The target is an aminoglycoside phosphotransferase domain-containing protein from Actinomycetota.

Target sequence: MIARATDLAMDVILRSWAGGDTQVVHGDLHEWNVHVVGSRLFAFDFEDVMLALPAQDVSISLYSSRLKASHHEIVKAFRRGYEEIAPWPVADEAQLAGFHAARQIMLMNYAARTLPLKEAEEYIDRVMPWLETYVRTYG

Starting minibinder sequence: SKAKELLSQIIEVLEEEDDDDEVEEKLEELFEEFEEKADSEEEKQQMQVLFQFFFGGEFFSVFRLLKKR

A model of the two together, with the target as the first chain:
Amino acid sequence: MIARATDLAMDVILRSWAGGDTQVVHGDLHEWNVHVVGSRLFAFDFEDVMLALPAQDVSISLYSSRLKASHHEIVKAFRRGYEEIAPWPVADEAQLAGFHAARQIMLMNYAARTLPLKEAEEYIDRVMPWLETYVRTYG
Amino acid sequence: SKAKELLSQIIEVLEEEDDDDEVEEKLEELFEEFEEKADSEEEKQQMQVLFQFFFGGEFFSVFRLLKKR
């Protein structure tokens, strides 16, 4: 399942990277990372490449919303605000979902490496249903 | 894309091999092969992009954790 999700998301990333403009995105991206993973605070090193694609930056900002019933409404509200200052950079729902899948896999890897086994398993089990839905939807 | 093929081969090794030393050995061989065969800077950039997106500089732990469960 994770291997299939990785395969699907690789195609999204490579297609997006080949066709997109790279840009330096300024802002408070670090504030968005503080509340992503349950009751534990996690700090992640986000390289310049993650700041280079506007669609990637939007996907990071909306990442936690993927688990909420209000996800679509949150995306619509965020888009309205974004379009006041720049064109919406996300091509379609598949691109957004693919970036979310890649980020979830990255965070699961980080949790597996850095957290005590029990905490890592609890996190992975909590978020896995979303990744299963991703594979079912786009697989 | 040779970068996509490499990542797929890495995942296959992580899921199939039980022995951590064998995993390390096979991954080293895969990286060496990629370095020799990558035809362009584009292929190398694609590799960096994929690894940064999926691993953030951290390698492979979720596949091994889930396999051992």
């Amino acid at each position: 399942m994770i291997a299939r999700a990785t395969d699907l998301a690789m195609d999204v990333i490579l297609r997006s990277w080949a066709g997109g403009d790279t840009q330096v995105v300024h802002g408070d991206l670090h504030e968005w990372n503080v509340h992503v993973v349950g009751s534990r605070l996690f700090a992640f090193d986000f390289e310049d490449v993650m700041l280079a694609l506007p669609a990637q930056d939007v996907s990071i900002s909306l990442y936690s919303s993927r688990l909420k019933a209000s996800h679509h409404e949150i995306v619509k509200a965020f888009r309205r605000g974004y379009e006041e200052i720049a064109p919406w950079p996300v091509a379609d729902e598949a691109q957004l979902a693919g970036f979310h899948a890649a980020r979830q896999i990255m965070l699961m890897n980080y949790a597996a490496r850095t957290l005590p086994l029990k905490e890592a398993e609890e996190y992975i089990d909590r978020v896995m249903p979303w990744l299963e839905t991703y594979v079912r939807t786009y697989g | 894309s040779k970068a996509k093929e490499l990542l797929s081969q890495i995942i296959e090794v992580l899921e199939e091999e039980d022995d951590d030393d064998e995993v390390e050995e096979k991954l080293e061989e895969l990286f060496e092969e990629f370095e020799e065969k990558a035809d362009s800077e584009e292929e190398k950039q694609q590799m960096q992009v994929l690894f940064q997106f999926f691993f953030g500089g951290e390698f492979f732990s979720v596949f091994r954790l889930l396999k051992k469960r």

All structures here are computed, and every reported effect comes from a model's assessment of the interface rather than from a measurement.

What happens when the starting binder takes G57N and F59L? Predicted affinity rises. Gly57, in the binder's third helix, has no side chain to offer, whereas asparagine reaches the target's Asn33. Position 59, in the fourth helix, makes no steady contact as either residue. The added polar side chain may help, but its effect cannot be separated from the leucine's. This mutant becomes the best design so far.

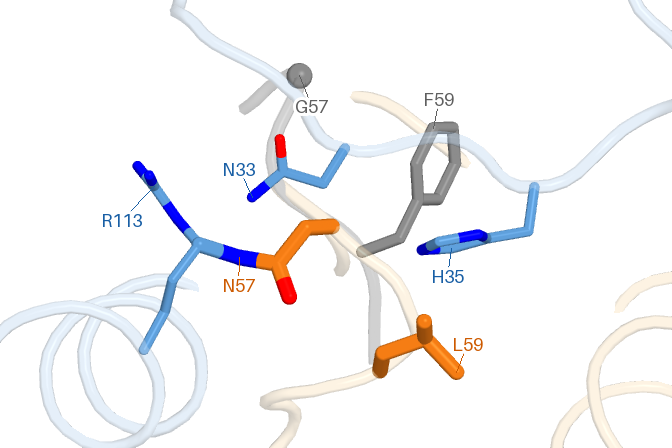
G57N and F59L near the target's Asn33, His35 and Arg113, with the old binder laid onto the new pose, old side chains in gray, new ones in orange and target residues in blue. Only one of the repeated predictions is pictured each time, with dashes for its possible hydrogen bonds; some don't hold up in repeat predictions, and the text doesn't count them.

How do Q45L and F63H fare on that design? Predicted affinity falls sharply, and the model cannot place the binder reliably. Before the change, Gln45 in the third helix rests on the target's Trp17, and Phe63 in the fourth covers its Ile2 and Ala3. Histidine may be too polar for that greasy patch, though either substitution could be responsible. Both are dropped.

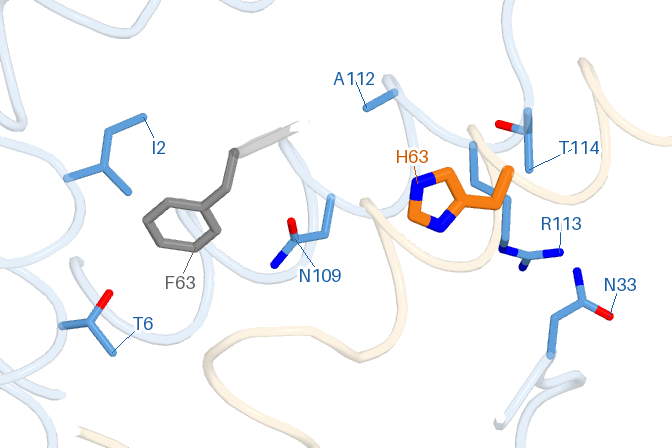
F63H laid onto the earlier design's pose, with target residues including Ile2, Thr6 and Asn109.

What about S61T with F63M? Predicted affinity decreases. Like the serine it replaces, Thr61 only grazes the target, while Met63 keeps the target's Ile2 but loses Ala3. New contacts elsewhere do not compensate. A broad aromatic ring may cover this spot better than a flexible chain, and the pair is left behind.

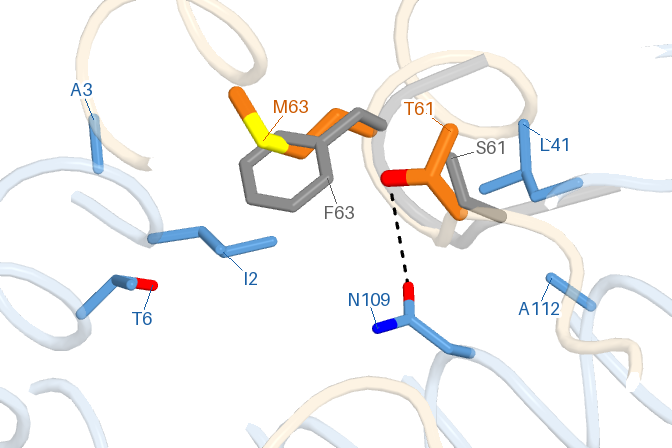
S61T and F63M with the target's Ile2, Ala3, Asn109 and Ala112.

Does the binder tolerate N57H and V62T? Predicted affinity is far lower, with no dependable pose. Asn57 had touched the target's Asn33, and Val62, in the fourth helix, had nestled against its Ile2, Met108 and Ile124. Threonine has valine's shape but would bring a hydroxyl into these nonpolar surroundings. That is a plausible cost, although the bulkier His57 may share the blame. Neither is kept.

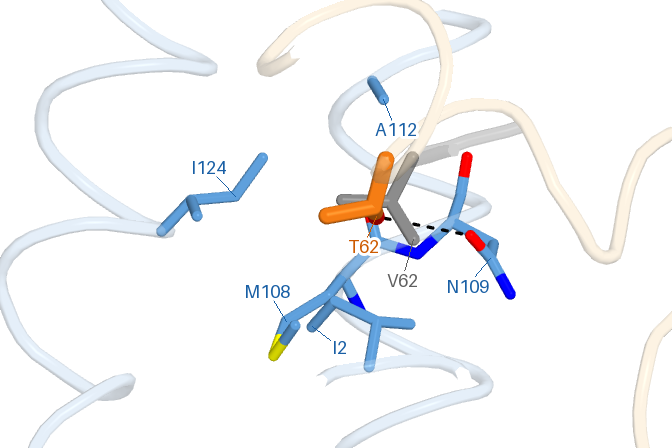
V62T among the target's Ile2, Met108, Asn109 and Ile124.

What comes of E35Q and F51V? Predicted affinity falls. Position 35, in the second helix, has no lasting target contact either way, and Val51 in the third still meets the target's Phe46, as the phenylalanine did. The contacts leave the loss unexplained, and the best design so far stands.

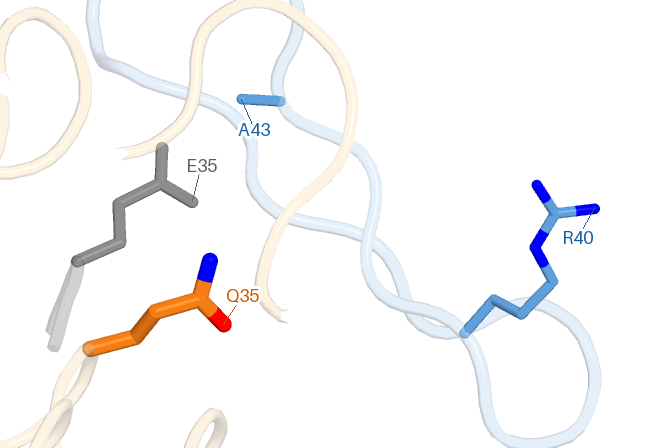
E35Q near the target's Arg40 and Ala43.

How does the binder respond to L6A and E42V? Predicted affinity increases. Glu42, in the third helix, only brushes the target's Trp17, whereas valine settles against Ala18, probably a better match for a small nonpolar neighbor. Position 6 stays off the interface. The pose also shifts, giving the first helix new contacts with the target's Ala3 and Asp7 while others disappear, so the gain may not be local. Both substitutions carry forward.

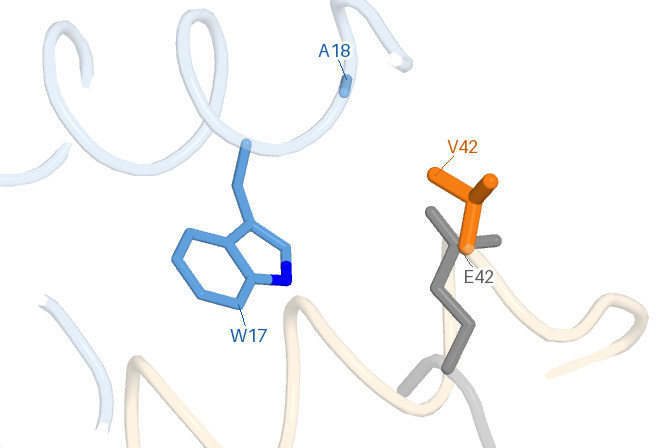
E42V beside the target's Trp17 and Ala18.

What if two valines grow, through V49I and V62L? Predicted affinity drops steeply, and no trustworthy complex emerges. Val49, in the third helix, had lain against the target's Trp17, and Val62 against its Met108 and Asn109. Each substitution adds just one carbon and stays hydrophobic, so the old contacts offer no clear explanation. This mutant is set aside.

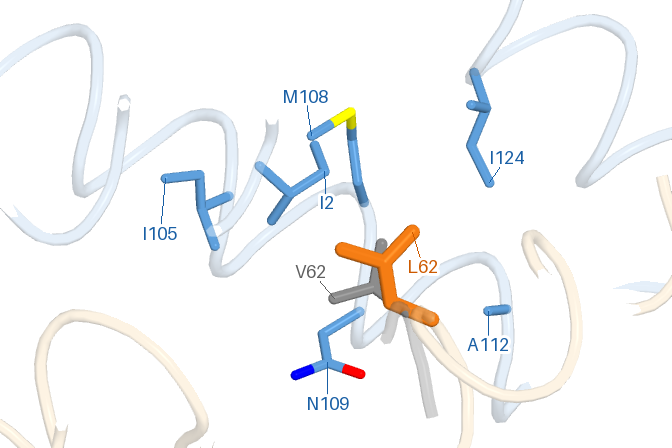
V62L with the target's Ile2, Met108, Asn109 and Ile124.

Where do L7V, F31Y and R69K lead? Predicted affinity is much lower, and the pose moves. In the first helix, the shorter Val7 keeps the target's Met10 but loses Asp7. Tyr31, in the second, gives up the phenylalanine's contacts with the target's Arg40 and Phe42. At the binder's tail, Lys69 touches the target's Glu121 but lacks arginine's salt bridge to Asp125. Any of these losses could matter, and none of the substitutions stays.

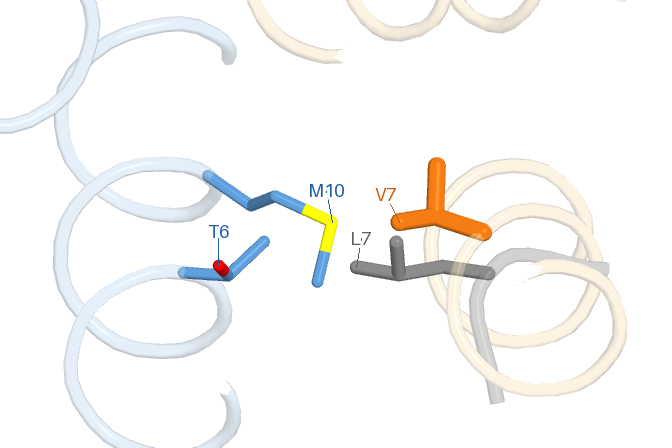
L7V near the target's Thr6 and Met10, with the old binder laid onto the new pose.

What is the effect of D21E and S61Y? Predicted affinity rises. Position 21, in the second helix, makes no steady contact before or after. Tyr61 keeps the serine's partners, lying against the target's Ala112 and Arg113 while its backbone hydrogen bonds to Asn109. The ring may cover those residues more fully, though no new contact confirms this. The mutant takes over as the best design so far.

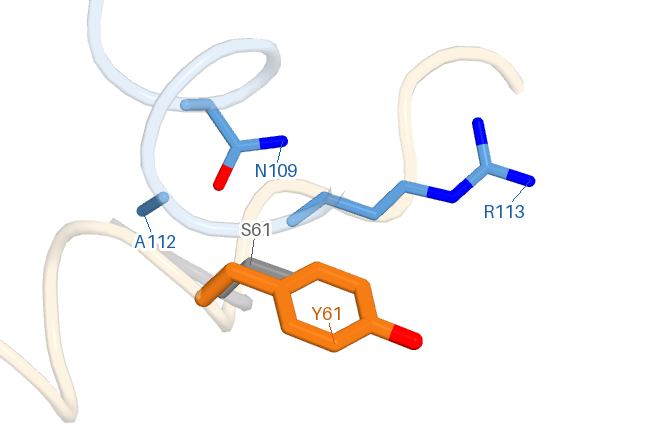
S61Y with the target's Asn109, Ala112 and Arg113.

How do L50S and R69F play out? Predicted affinity decreases greatly, and the binder's placement becomes uncertain. Leu50, in the third helix, had pressed against the target's Leu14, and Arg69 had paired with its Asp125. Serine offers little hydrophobic surface and phenylalanine no charge, so both interactions are probably compromised. The pair is discarded.

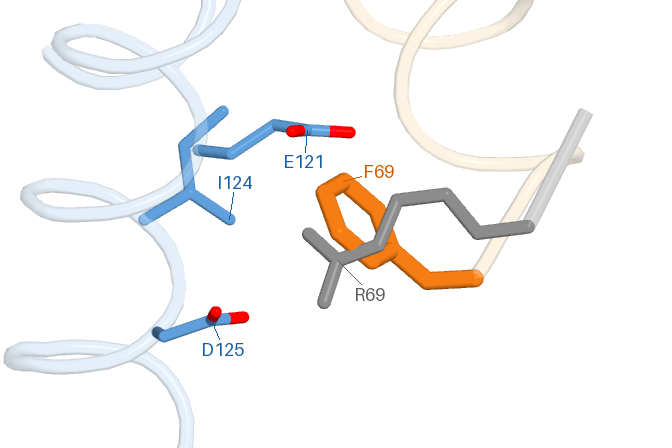
R69F laid onto the earlier design's pose, near the target's Glu121, Ile124 and Asp125.

What follows from Q48A and V49I, neighbors in the third helix? Predicted affinity again falls a long way, leaving no credible pose. Gln48 had touched the target's Leu41, and Val49 its Trp17 and Phe46. Alanine may be too short to keep the first contact, but the cause is unresolved. Neither substitution is retained.

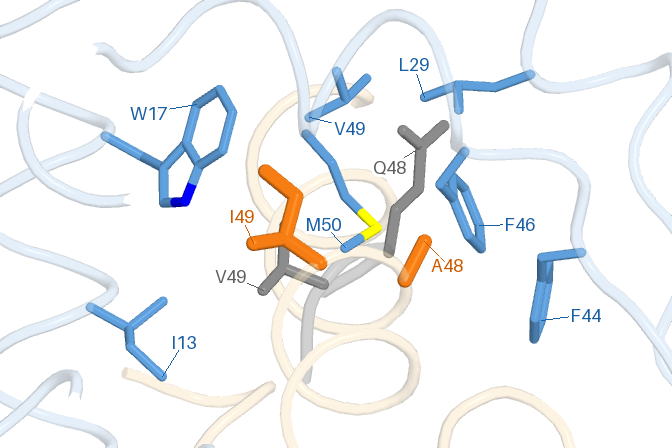
Q48A and V49I with target residues including Trp17, Leu29 and Phe46.

Can the design accommodate K4R, E35V and F53L? Predicted affinity is far lower, and the model finds no reliable arrangement. Lys4 had formed a salt bridge with the target's Asp11, which arginine could in principle preserve, and Glu35 had only skimmed its Arg40. Phe53, in the third helix, had filled a hydrophobic site lined by the target's Met10, Phe46, Ala102, Ile105 and Met106. Underfilling it with leucine is a likely, though unisolated, cause. All three are dropped.

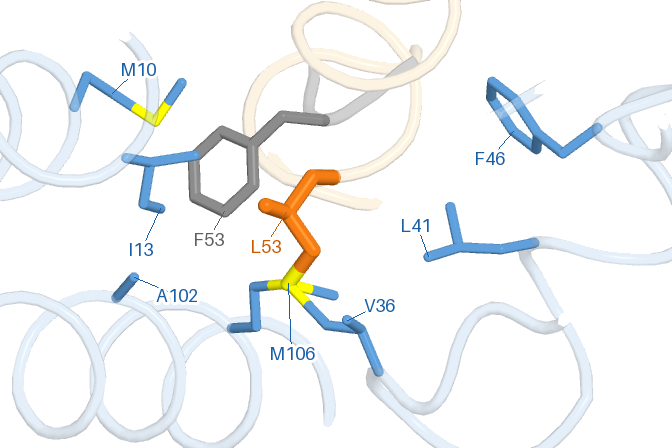
F53L among the target's Met10, Phe46, Ala102 and Met106.

What do Q45I, F55V and V62L do together? Predicted affinity increases. Ile45 keeps glutamine's contact with the target's Trp17, presumably offering the ring a more suitable nonpolar surface. Val55 gives up a contact with the target's Phe42, while Leu62 retains Ile2, Met108 and Asn109. The binder's Leu7 also gains the target's Leu14. V62L appeared earlier in a large predicted loss, so its effect seems to depend on the accompanying sequence. This is now the best design so far.

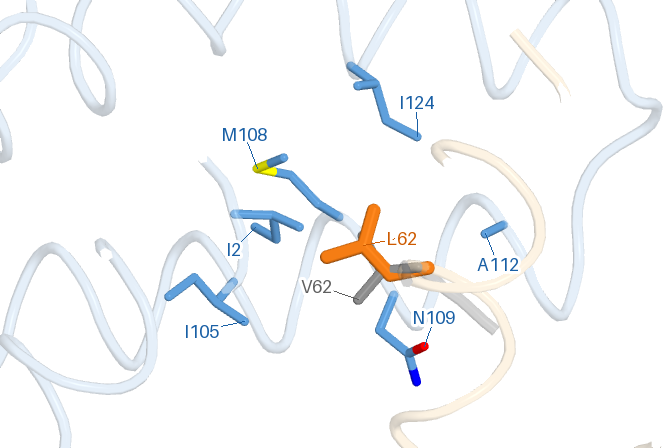
V62L with the target's Ile2, Ile105, Met108 and Asn109.

How does the interface take I11F, E41H and K44D? Predicted affinity falls heavily. Phe11, in the first helix, meets the same target residues as isoleucine: Ala3, Thr6 and Asp7. His41 adds a hydrogen bond to the target's His35, and position 44 remains out of contact. However, the binder's Ala3 and Leu7 both lose the target's Leu14, hinting that the larger ring may unsettle the first helix. The mutant is not kept.

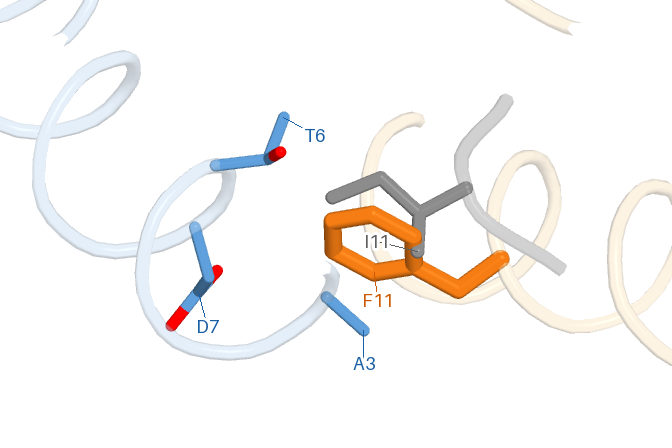
I11F against the target's Ala3, Thr6 and Asp7.

What happens with K4M and R69Y, at opposite ends of the binder? Predicted affinity is lower. Met4 touches the target's Asp11, Leu14 and Arg15 but cannot reproduce lysine's salt bridges to Asp7 and Asp11. Tyr69 makes a hydrogen bond to the target's Glu121 in place of arginine's salt bridges to Glu121 and Asp125. These acidic patches appear to prefer positive partners, and the original residues stay.

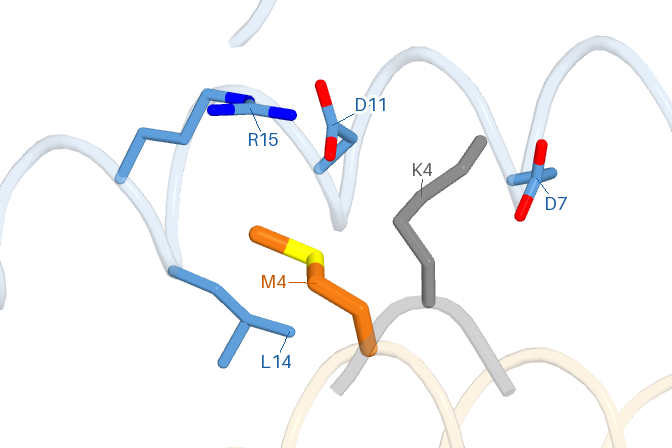
K4M near the target's Asp7, Asp11, Leu14 and Arg15.

What about K44M, Q46H and V49I, all in the third helix? Predicted affinity is essentially unchanged. Met44 makes no steady contact, and His46 preserves glutamine's hydrogen bond to the backbone of the target's Leu14. Ile49 keeps Trp17 and adds Leu14, which the binder's Leu7 loses. Isoleucine can therefore fit here, despite its presence in two large predicted losses. With no gain, the best design so far is retained.

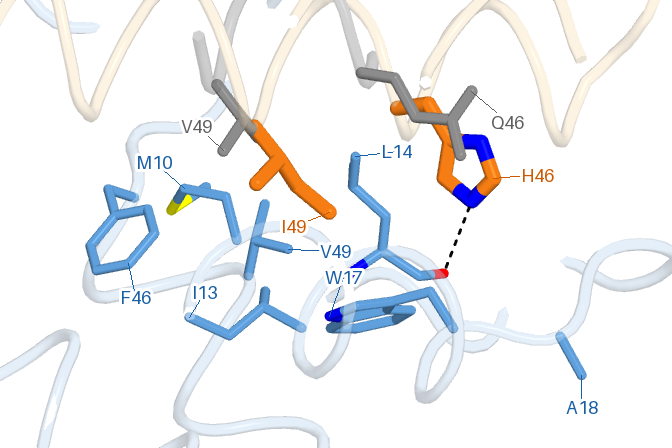
Q46H and V49I with target residues including Leu14, Trp17 and Phe46.

The overall best design carries L6A, D21E, E42V, Q45I, F55V, G57N, F59L, S61Y and V62L. Its interface is confidently modelled, and its predicted affinity is far higher than at the start.

Final sequence: SKAKEALSQIIEVLEEEDDDEEVEEKLEELFEEFEEKADSEVEKIQMQVLFQFFVGNELFYLFRLLKKR

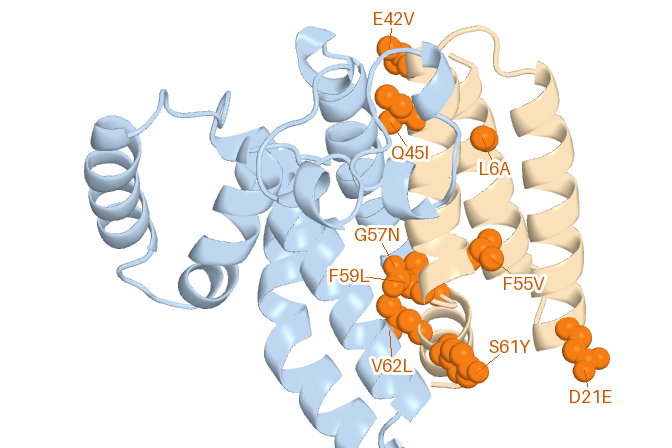
The whole final complex, with the target in pale blue, the binder in pale orange and side chains that differ from the start as orange spheres.

For this target, the predictions favor a broad hydrophobic face with positive charges at its edges. The binder's Leu7, Ile11, Leu50, Phe53 and Phe54 cover the target's first helix from Ala3 to Leu14, with Phe53 also reaching Ala102 and Ile105. Aliphatic side chains at binder positions 42, 45 and 49 suit the target's Trp17 and Ala18. Leu62 and Phe63 cover the target's Ile2, Tyr61 lies along its Ala112 and Arg113, and the binder's backbone around positions 57 to 62 hydrogen bonds to Asn109. At the edges, Lys4 pairs with the target's Asp7 and Asp11, and Arg69 with its Glu121 and Asp125.

The predictions argue against polar residues at binder positions 50, 62 and 63, smaller ones at 7 and 53, a ring at 11, and removing the charges at 4 and 69. Since every mutant combines substitutions, these are tendencies rather than isolated effects.